# Redesigning a nanobody against a DUF6841 domain-containing protein

The target is a bacterial DUF6841 domain-containing protein.

Target sequence: MTTEAELAAWVREYSDHFGFSYHAKDPTMMRPYCHVPALGIGGGQVNLISTVEQSDARWAAAHAGLPDDYDHSVLHTVDVTFTSPTAAYVTVNCGRYNKAGEEYVNFDASYVVAQVEEGWRITAWIGHR

Starting nanobody: QVQLQESGGGLVQPGGSLRLSCAASGSISRINIMGWYRQTPGNQRELVATINSGGSTNYADSLKGRFTISRENAENTVYLQMNSLKPEDTAIYYCKYIAIYGDFGVTDYWGQGTQVTVSS

Structure prediction before any mutation:
């Protein structure tokens, strides 16, 4: 049974891999964290990610949204609420840092995560605001 | 639901300049990427330039120096200044908007396109 601390560590690993995938120029490195199908929810829209190719394109877009001097992300908080032993709602506060060591952006994000046959996966990304 | 309205296209002589604009309206995300792509008949749309909400730009290598992308975030409008235009720049220019929520890119939107014609 996964503990709150173990799931929080997995979410921090996910966040670290986002940075690593950007610097490696390889959005496919995010695949172990992402369920297909999955939902992107924000701006009054519910968008289905139904293929691996669609998922990869979403990560490529996220990389393209970063400034040229992006260095890494830090999850300042990770708040886990289990709804069952294999499902949770996770909310994070994330800071992004440039190569000069400055936090240039801070945001909240929420995820629905599930432990499927392959392990934990994000099944929905929920935008705040 | 984001709607994009392009303007500023037209006919221009080689060596001339045009400024394209694209205004985004509707459910505007805080983090987004706006940009321009162009298309000639029988070919796929190709990147011209993008600019994210933080002001970071990306250009197609062959267009760097002649084209400048900028944006006015208060009005959700992106501009493409095209200088030293050549006949090979003739194309339909499409505005693109990508909504990003947190760490994930959610949705692409395209404008209807504006024609740019460069002829002597």
């Amino acid at each position: 049974m996964t503990t709150e601390a173990e799931l929080a560590a997995w979410v921090r690993e996910y966040s670290d891999h986002f940075g690593f995938s950007y610097h490696a120029k390889d959005p496919t490195m995010m695949r172990p964290y992402c369920h297909v199908p999955a939902l992107g929810i924000g701006g009054g829209q519910v968008n289905l990610i139904s293929t691996v190719e669609q998922s990869d394109a979403r990560w490529a877009a996220a990389h393209a949204g970063l400034p040229d001097d992006y260095d890494h992300s830090v999850l300042h908080t990770v708040d886990v609420t289990f709804t069952s032993p294999t499902a949770a709602y996770v909310t994070v506060n994330c800071g992004r840092y440039n190569k000069a060591g400055e936090e240039y952006v801070n945001f909240d994000a929420s995820y629905v995560v599930a432990q499927v046959e392959e392990g934990w996966r994000i099944t929905a990304w929920i935008g705040h605001r | 639901q984001v709607q994009l309205q392009e303007s500023g296209g037209g006919l221009v002589q080689p060596g001339g300049s045009l400024r394209l604009s694209c205004a985004a309206s509707g459910s505007i995300s805080r983090i987004n990427i706006m940009g321009w792509y162009r298309q000639t008949p029988g070919n796929q749309r190709e990147l011209v330039a993008t600019i994210n909400s933080g002001g970071s730009t990306n250009y197609a290598d062959s267009l760097k120096g002649r084209f400048t992308i900028s944006r006015e975030n208060a009005e959700n409008t992106v501009y493409l200044q095209m200088n030293s235009l050549k006949p090979e720049d003739t194309a339909i220019y499409y505005c693109k908007y990508i909504a990003i929520y947190g760490d994930f890119g959610v949705t692409d939107y395209w404008g209807q396109g504006t024609q740019v014609t460069v002829s002597s």

Structures and binding effects alike are computed predictions here, not measurements. Residues are numbered sequentially along each chain, not by an antibody scheme.

## 1. V106I

The first design swapped V106, in CDR3 of the binder, for isoleucine. Should V106I be made, recognition of the target is predicted to improve by a large margin. In the starting design, V106 made a backbone H-bond to the target's R58. I106 kept that bond, added a backbone H-bond to N47, and packed against R58 and A62. Nearby, the binder's Y101 gained packing on R129, and F104 took up a backbone H-bond to R58 as G105 lost its own. The larger hydrophobic side chain plausibly covers more of the target. V106I was carried forward.

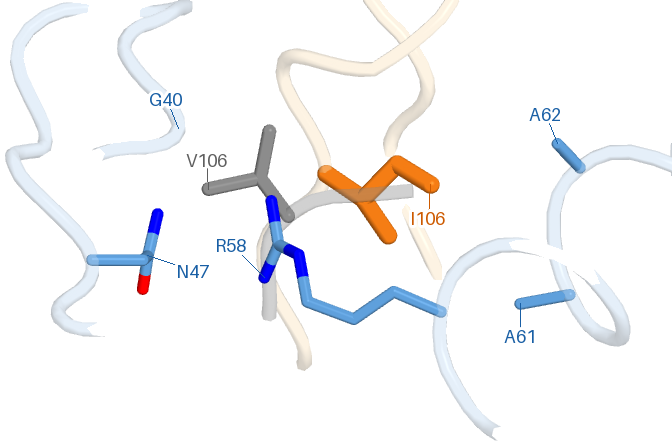
Close-up of V106I, with the old side chain in gray, the new one in orange and target residues G40, N47, R58, A61 and A62 in blue. Here and below, any dashes link polar atoms that lie close in one sampled model; the description keeps to bonds found in a majority of the models.

## 2. G102W

Next came G102W, also in CDR3. Swapped into the running best, the change is predicted to impair binding to the target severely. G102 has no side chain and made only loose contact with the target's R96, F107, G127 and R129. With tryptophan there, the model could no longer place the binder with confidence. A likely reason is size: a bulky ring system may not fit where glycine sat close to the target. The running best kept G102.

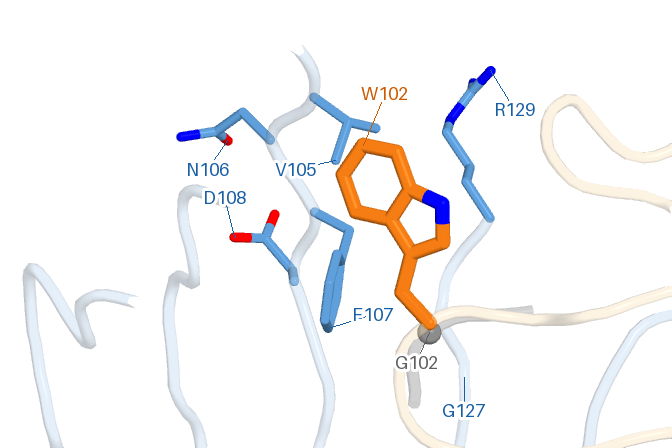
Close-up of G102W, laid onto the earlier design's pose, with target residues V105, N106, F107, D108, G127 and R129.

## 3. I31V + G102I

This design paired I31V in CDR1 with G102I in CDR3. Of the two, the running best and the I31V + G102I variant, the better predicted binder of the target is the running best, by a wide margin. I31 had packed on the target's G65, while G102 sat loosely beside R96, F107, G127 and R129. Neither new residue had a reliable modelled position. I31V only trims a hydrophobic side chain, whereas G102I adds bulk where there was none, but the pair was tested together and the blame cannot be divided. Neither swap was kept.

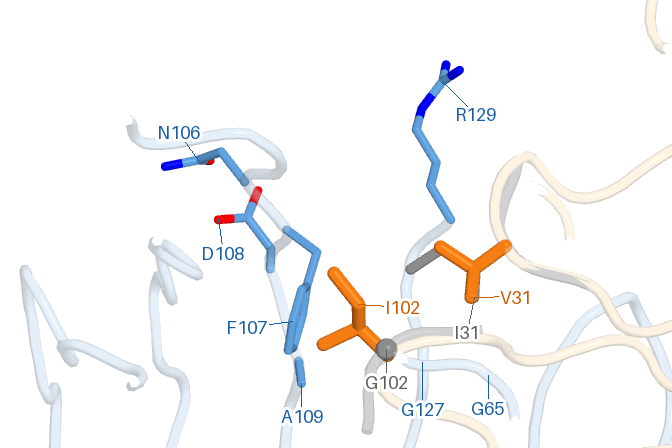
Close-up of I31V and G102I, laid onto the earlier design's pose, with target residues G65, N106, F107, D108, A109, G127 and R129.

## 4. T107N

T107, toward the end of CDR3, was swapped for asparagine. The interface with the target after T107N is predicted to be about as stable as before. T107 had an H-bond to the target's N47 and packed on Q45. N107 preserved both and added a side-chain H-bond to the backbone of G42. Elsewhere in the binder, I106 gained packing on A61 and Y109 an H-bond to Q45. The contacts do not explain why these additions brought no predicted benefit. The running best kept T107.

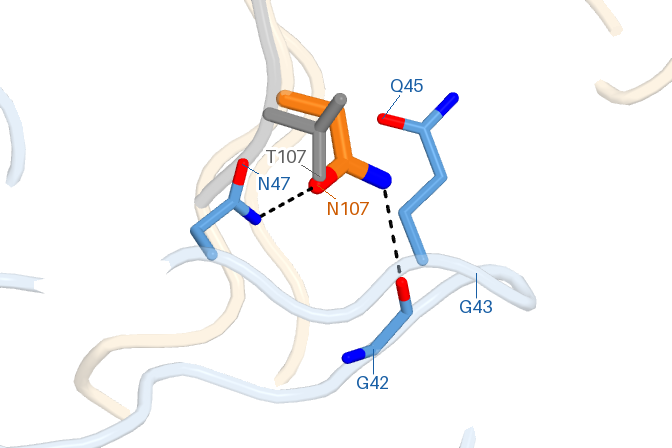
Close-up of T107N with target residues G42, G43, Q45 and N47.

## 5. D103R

Here the swap was D103R, in the middle of CDR3. One would expect the D103R variant, compared with the running best, to bind the target far more weakly. D103 had H-bonds to the target's Y14 and Y111 and packed on F107 and Y111. Arginine at this position left the model without a dependable placement. It is much longer than aspartate and carries the opposite charge, either of which could upset a site that had suited a compact acid. D103 stayed.

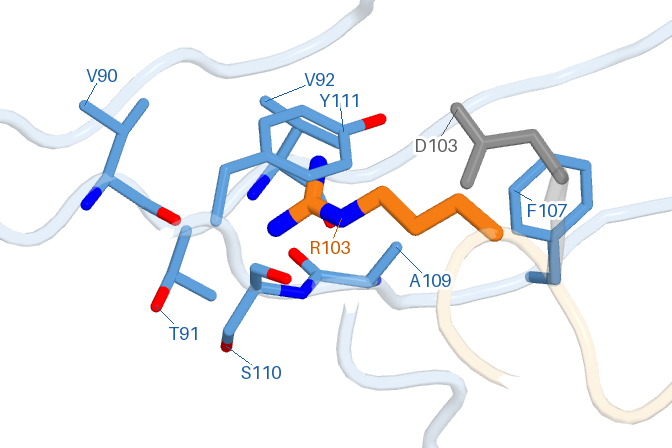
Close-up of D103R, laid onto the earlier design's pose, with target residues V90, T91, V92, F107, A109, S110 and Y111.

## 6. N52D

In CDR2, N52 was swapped for aspartate. Should N52D be made, recognition of the target is predicted to deteriorate sharply. The N52 side chain had H-bonded to the backbone of the target's A64 and L66 and packed on G65. D52 is nearly the same size, yet its contacts could not be modelled with confidence. Since the shape hardly changes, the likelier cause is the exchange of a neutral amide for a negative charge. The running best kept N52.

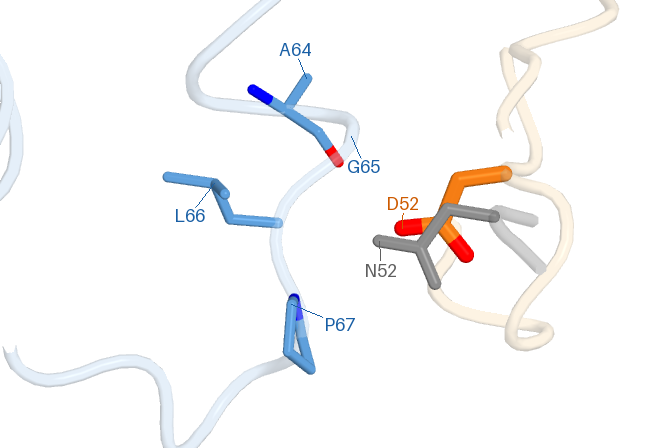
Close-up of N52D with target residues A64, G65, L66 and P67.

## 7. T107G

Position 107 was tried again, this time as T107G. Swapped into the running best, the change is predicted to impair binding to the target, though less drastically than N52D. T107's H-bond to N47 and its packing on Q45 both disappeared, leaving glycine only in loose contact with those target residues. The binder's F104 lost its backbone H-bond to R58, and I106 its packing on A62. I33 gained packing on A61, and Y109 on Q45. Plausibly, those gains did not make up for the missing polar side chain. T107 remained.

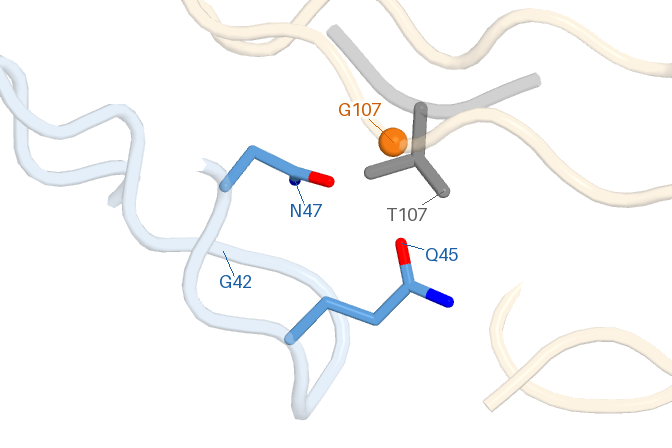
Close-up of T107G with target residues G42, Q45 and N47.

## 8. N52F

The next design placed phenylalanine at CDR2 position 52. Of the two, the running best and the N52F variant, the better predicted binder of the target is clearly the running best. N52 had bonded through its side chain to the backbone of A64 and L66 while packing on G65. Phenylalanine cannot form those side-chain H-bonds and is considerably larger, which may be why no trustworthy placement emerged. The swap was dropped.

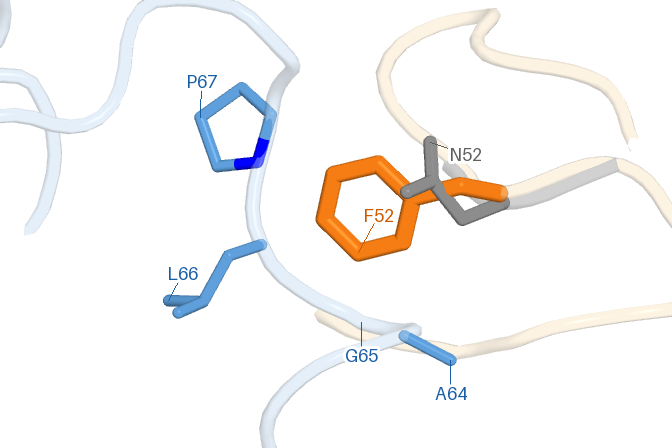
Close-up of N52F, laid onto the earlier design's pose, with target residues A64, G65, L66 and P67.

## 9. D103N

D103 in CDR3 was next swapped for asparagine, its neutral near-twin. The interface with the target after D103N is predicted to be far less stable. D103's H-bonds to Y14 and Y111 and its packing on F107 and Y111 were gone. N103 instead packed on the target's F18 and W59 and H-bonded to R96, while the binder's F104 lost its backbone H-bond to R58. With size almost unchanged, the loss of negative charge is the plausible culprit. D103 stayed.

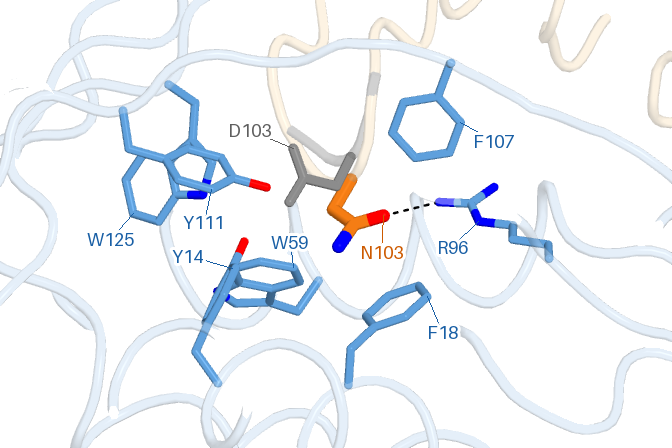
Close-up of D103N with target residues Y14, F18, W59, R96, F107, Y111 and W125.

## 10. G54A + T107N

This design joined G54A in CDR2 to T107N in CDR3. One would expect the G54A + T107N variant, compared with the running best, to bind the target more tightly. G54 had no steady contact with the target, whereas A54 packed on P67. N107 kept T107's contacts with Q45 and N47 and added its H-bond to the backbone of G42. D103 also gained packing on W59, I106 on A61, and Y109 an H-bond to Q45. T107N alone had been predicted neutral, so the gain plausibly needs G54A, with its small hydrophobic addition, but G54A was never tested by itself. Both swaps were carried forward.

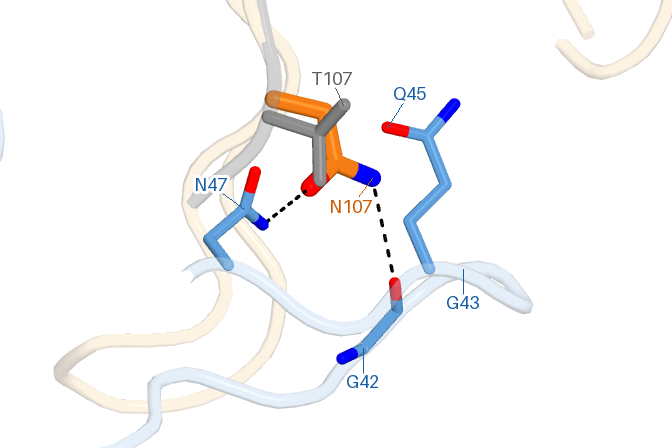
Close-up of T107N with target residues G42, G43, Q45 and N47.

## 11. Y101L

Y101, early in CDR3, was swapped for leucine. Should Y101L be made, recognition of the target is predicted to deteriorate greatly. Y101 had packed on the target's G42, G43 and R129. Leucine is hydrophobic but lacks the aromatic ring and the hydroxyl, and its placement could not be modelled reliably. Greasiness alone is plausibly not enough here. The running best kept Y101.

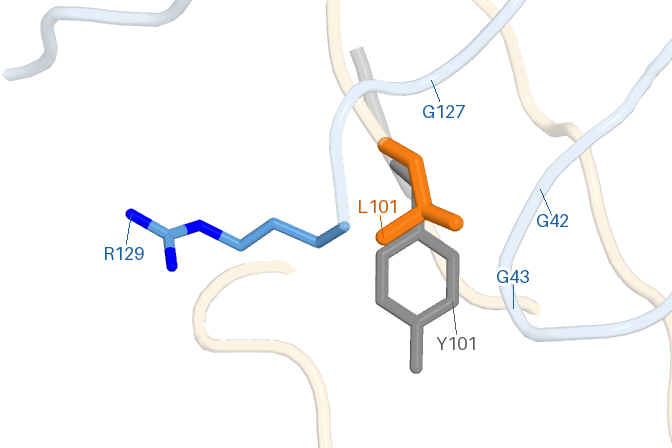
Close-up of Y101L with target residues G42, G43, G127 and R129.

## 12. I31E + G102D

Two acids were introduced together: I31E in CDR1 and G102D in CDR3. Swapped into the running best, the pair is predicted to impair binding to the target severely. I31 had packed on G65, and G102 had only loose contacts. E31 formed a salt bridge with the target's R96, while D102 made a backbone H-bond to R96 and packed on F107. Against that, N52 lost its packing on G65, and S56 its H-bond to the backbone of D68. The new charge pairing plausibly did not repay the disruption in CDR2, and the two swaps' effects cannot be separated. Neither was kept.

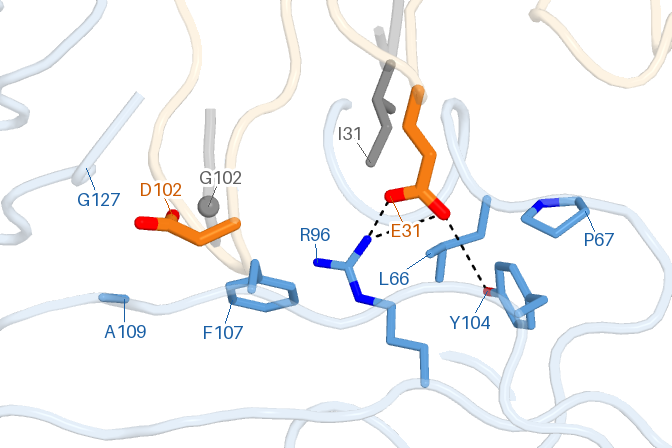
Close-up of I31E and G102D with target residues L66, P67, R96, Y104, F107, A109 and G127.

## 13. F104I

In CDR3, F104 was swapped for isoleucine. Of the two, the running best and the F104I variant, the better predicted binder of the target is the variant. F104 had packed on I49, R58, W59 and W125 and made a backbone H-bond to R58. I104 retained all of this except the contact with I49, while the binder's I106 lost packing on A61 and A62. The contacts therefore do not explain the gain; they show only that a smaller hydrophobic side chain can still cover R58 and the tryptophans. F104I was carried forward.

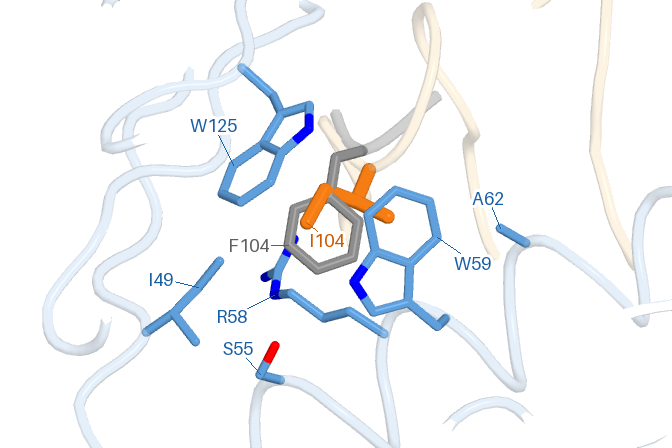
Close-up of F104I with target residues I49, S55, R58, W59, A62 and W125.

## 14. Y101H

Y101 was now swapped for histidine. The interface with the target after Y101H is predicted to be much less stable. Y101 had packed on G42, G43, G127 and R129, but H101 had no confidently modelled position. Histidine is aromatic too, though smaller and more polar, so an aromatic ring by itself does not appear sufficient. Y101 stayed.

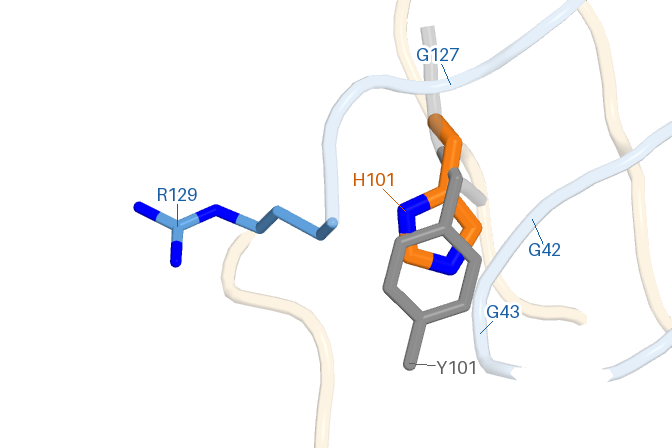
Close-up of Y101H with target residues G42, G43, G127 and R129.

## 15. Y101D + D103K

This design changed two CDR3 positions, Y101D and D103K. One would expect the Y101D + D103K variant, compared with the running best, to bind the target far more weakly. Y101 had packed on G42, G43, G127 and R129; D103 had H-bonded to Y14 and Y111 and packed on W59, Y111 and W125. Neither replacement could be placed with confidence. One swap removes a large ring and the other reverses a charge, and either might be responsible. Both were dropped.

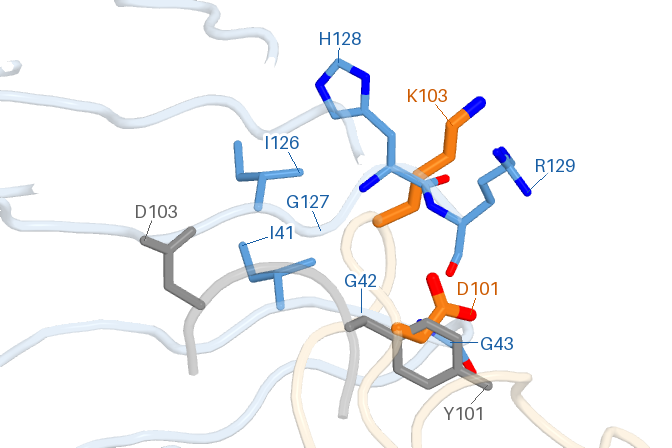
Close-up of Y101D and D103K, laid onto the earlier design's pose, with target residues I41, G42, G43, I126, G127, H128 and R129.

## 16. Y101S

Serine was then tried at position 101. Should Y101S be made, recognition of the target is predicted to deteriorate badly. Serine retains a hydroxyl but has none of the ring that had packed on the target's G42, G43, G127 and R129, and the model found no reliable placement for it. The missing bulk is a plausible reason. The running best kept its tyrosine.

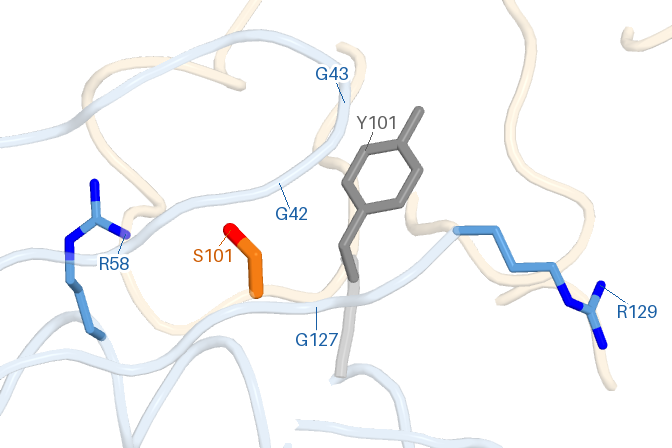
Close-up of Y101S, laid onto the earlier design's pose, with target residues G42, G43, R58, G127 and R129.

## 17. Y101E

Glutamate took the same CDR3 position in Y101E. Swapped into the running best, the change is predicted to impair binding to the target severely. E101 still packed on G42 and R129 but lost Y101's packing on G43 and G127, and D103 lost its contact with W59. Placing a negative charge beside the positive R129 plausibly could not replace the tyrosine's broad surface. Y101 stayed.

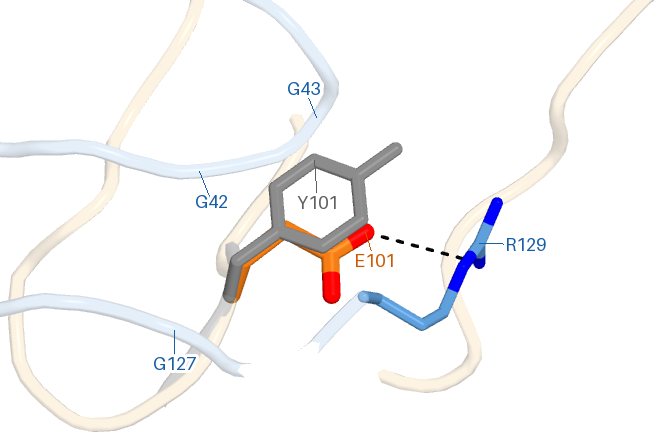
Close-up of Y101E with target residues G42, G43, G127 and R129.

## The overall best

The best design was the one reached with F104I. It carries G54A, F104I, V106I and T107N, and is predicted to bind far better than the starting nanobody.

Final design: QVQLQESGGGLVQPGGSLRLSCAASGSISRINIMGWYRQTPGNQRELVATINSAGSTNYADSLKGRFTISRENAENTVYLQMNSLKPEDTAIYYCKYIAIYGDIGINDYWGQGTQVTVSS

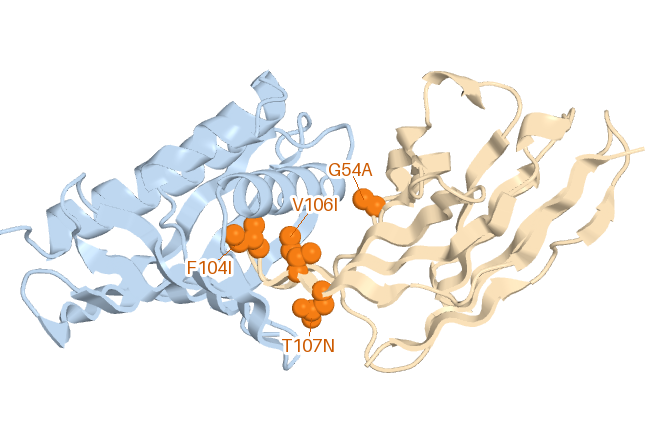
The whole final complex, with the target in pale blue, the binder in pale orange and the side chains that differ from the start as orange spheres.

## What this target wants from a binder

The predictions favor a CDR3 that does most of the work. At 101 they favor tyrosine, lying against G42, G43, G127 and R129 of the target; leucine, histidine, serine and glutamate each fared far worse. At 103 they favor aspartate, bonded to Y14 and Y111, since both arginine and neutral asparagine were heavily penalized.

Positions 104 and 106 call for hydrophobic side chains of moderate size. Isoleucine was preferred to phenylalanine at 104, beside R58, W59 and W125, and to valine at 106, beside R58. At 107 a polar side chain that reaches N47 is favored: threonine and asparagine were about equal, and glycine was worse.

In CDR2, N52 suits the exposed backbone of A64 and L66, and neither a charge nor a large ring was tolerated there. Alanine at 54 probably helps by touching P67, though it was tested only alongside T107N.

Glycine looks best left alone at 102: tryptophan failed there by itself, while isoleucine and aspartate failed only in company with changes at 31. For that reason, position 31 remains an open question. So does R30, which bonds to the backbone of N106 in the final model but sits near the like-charged R129, and was never varied.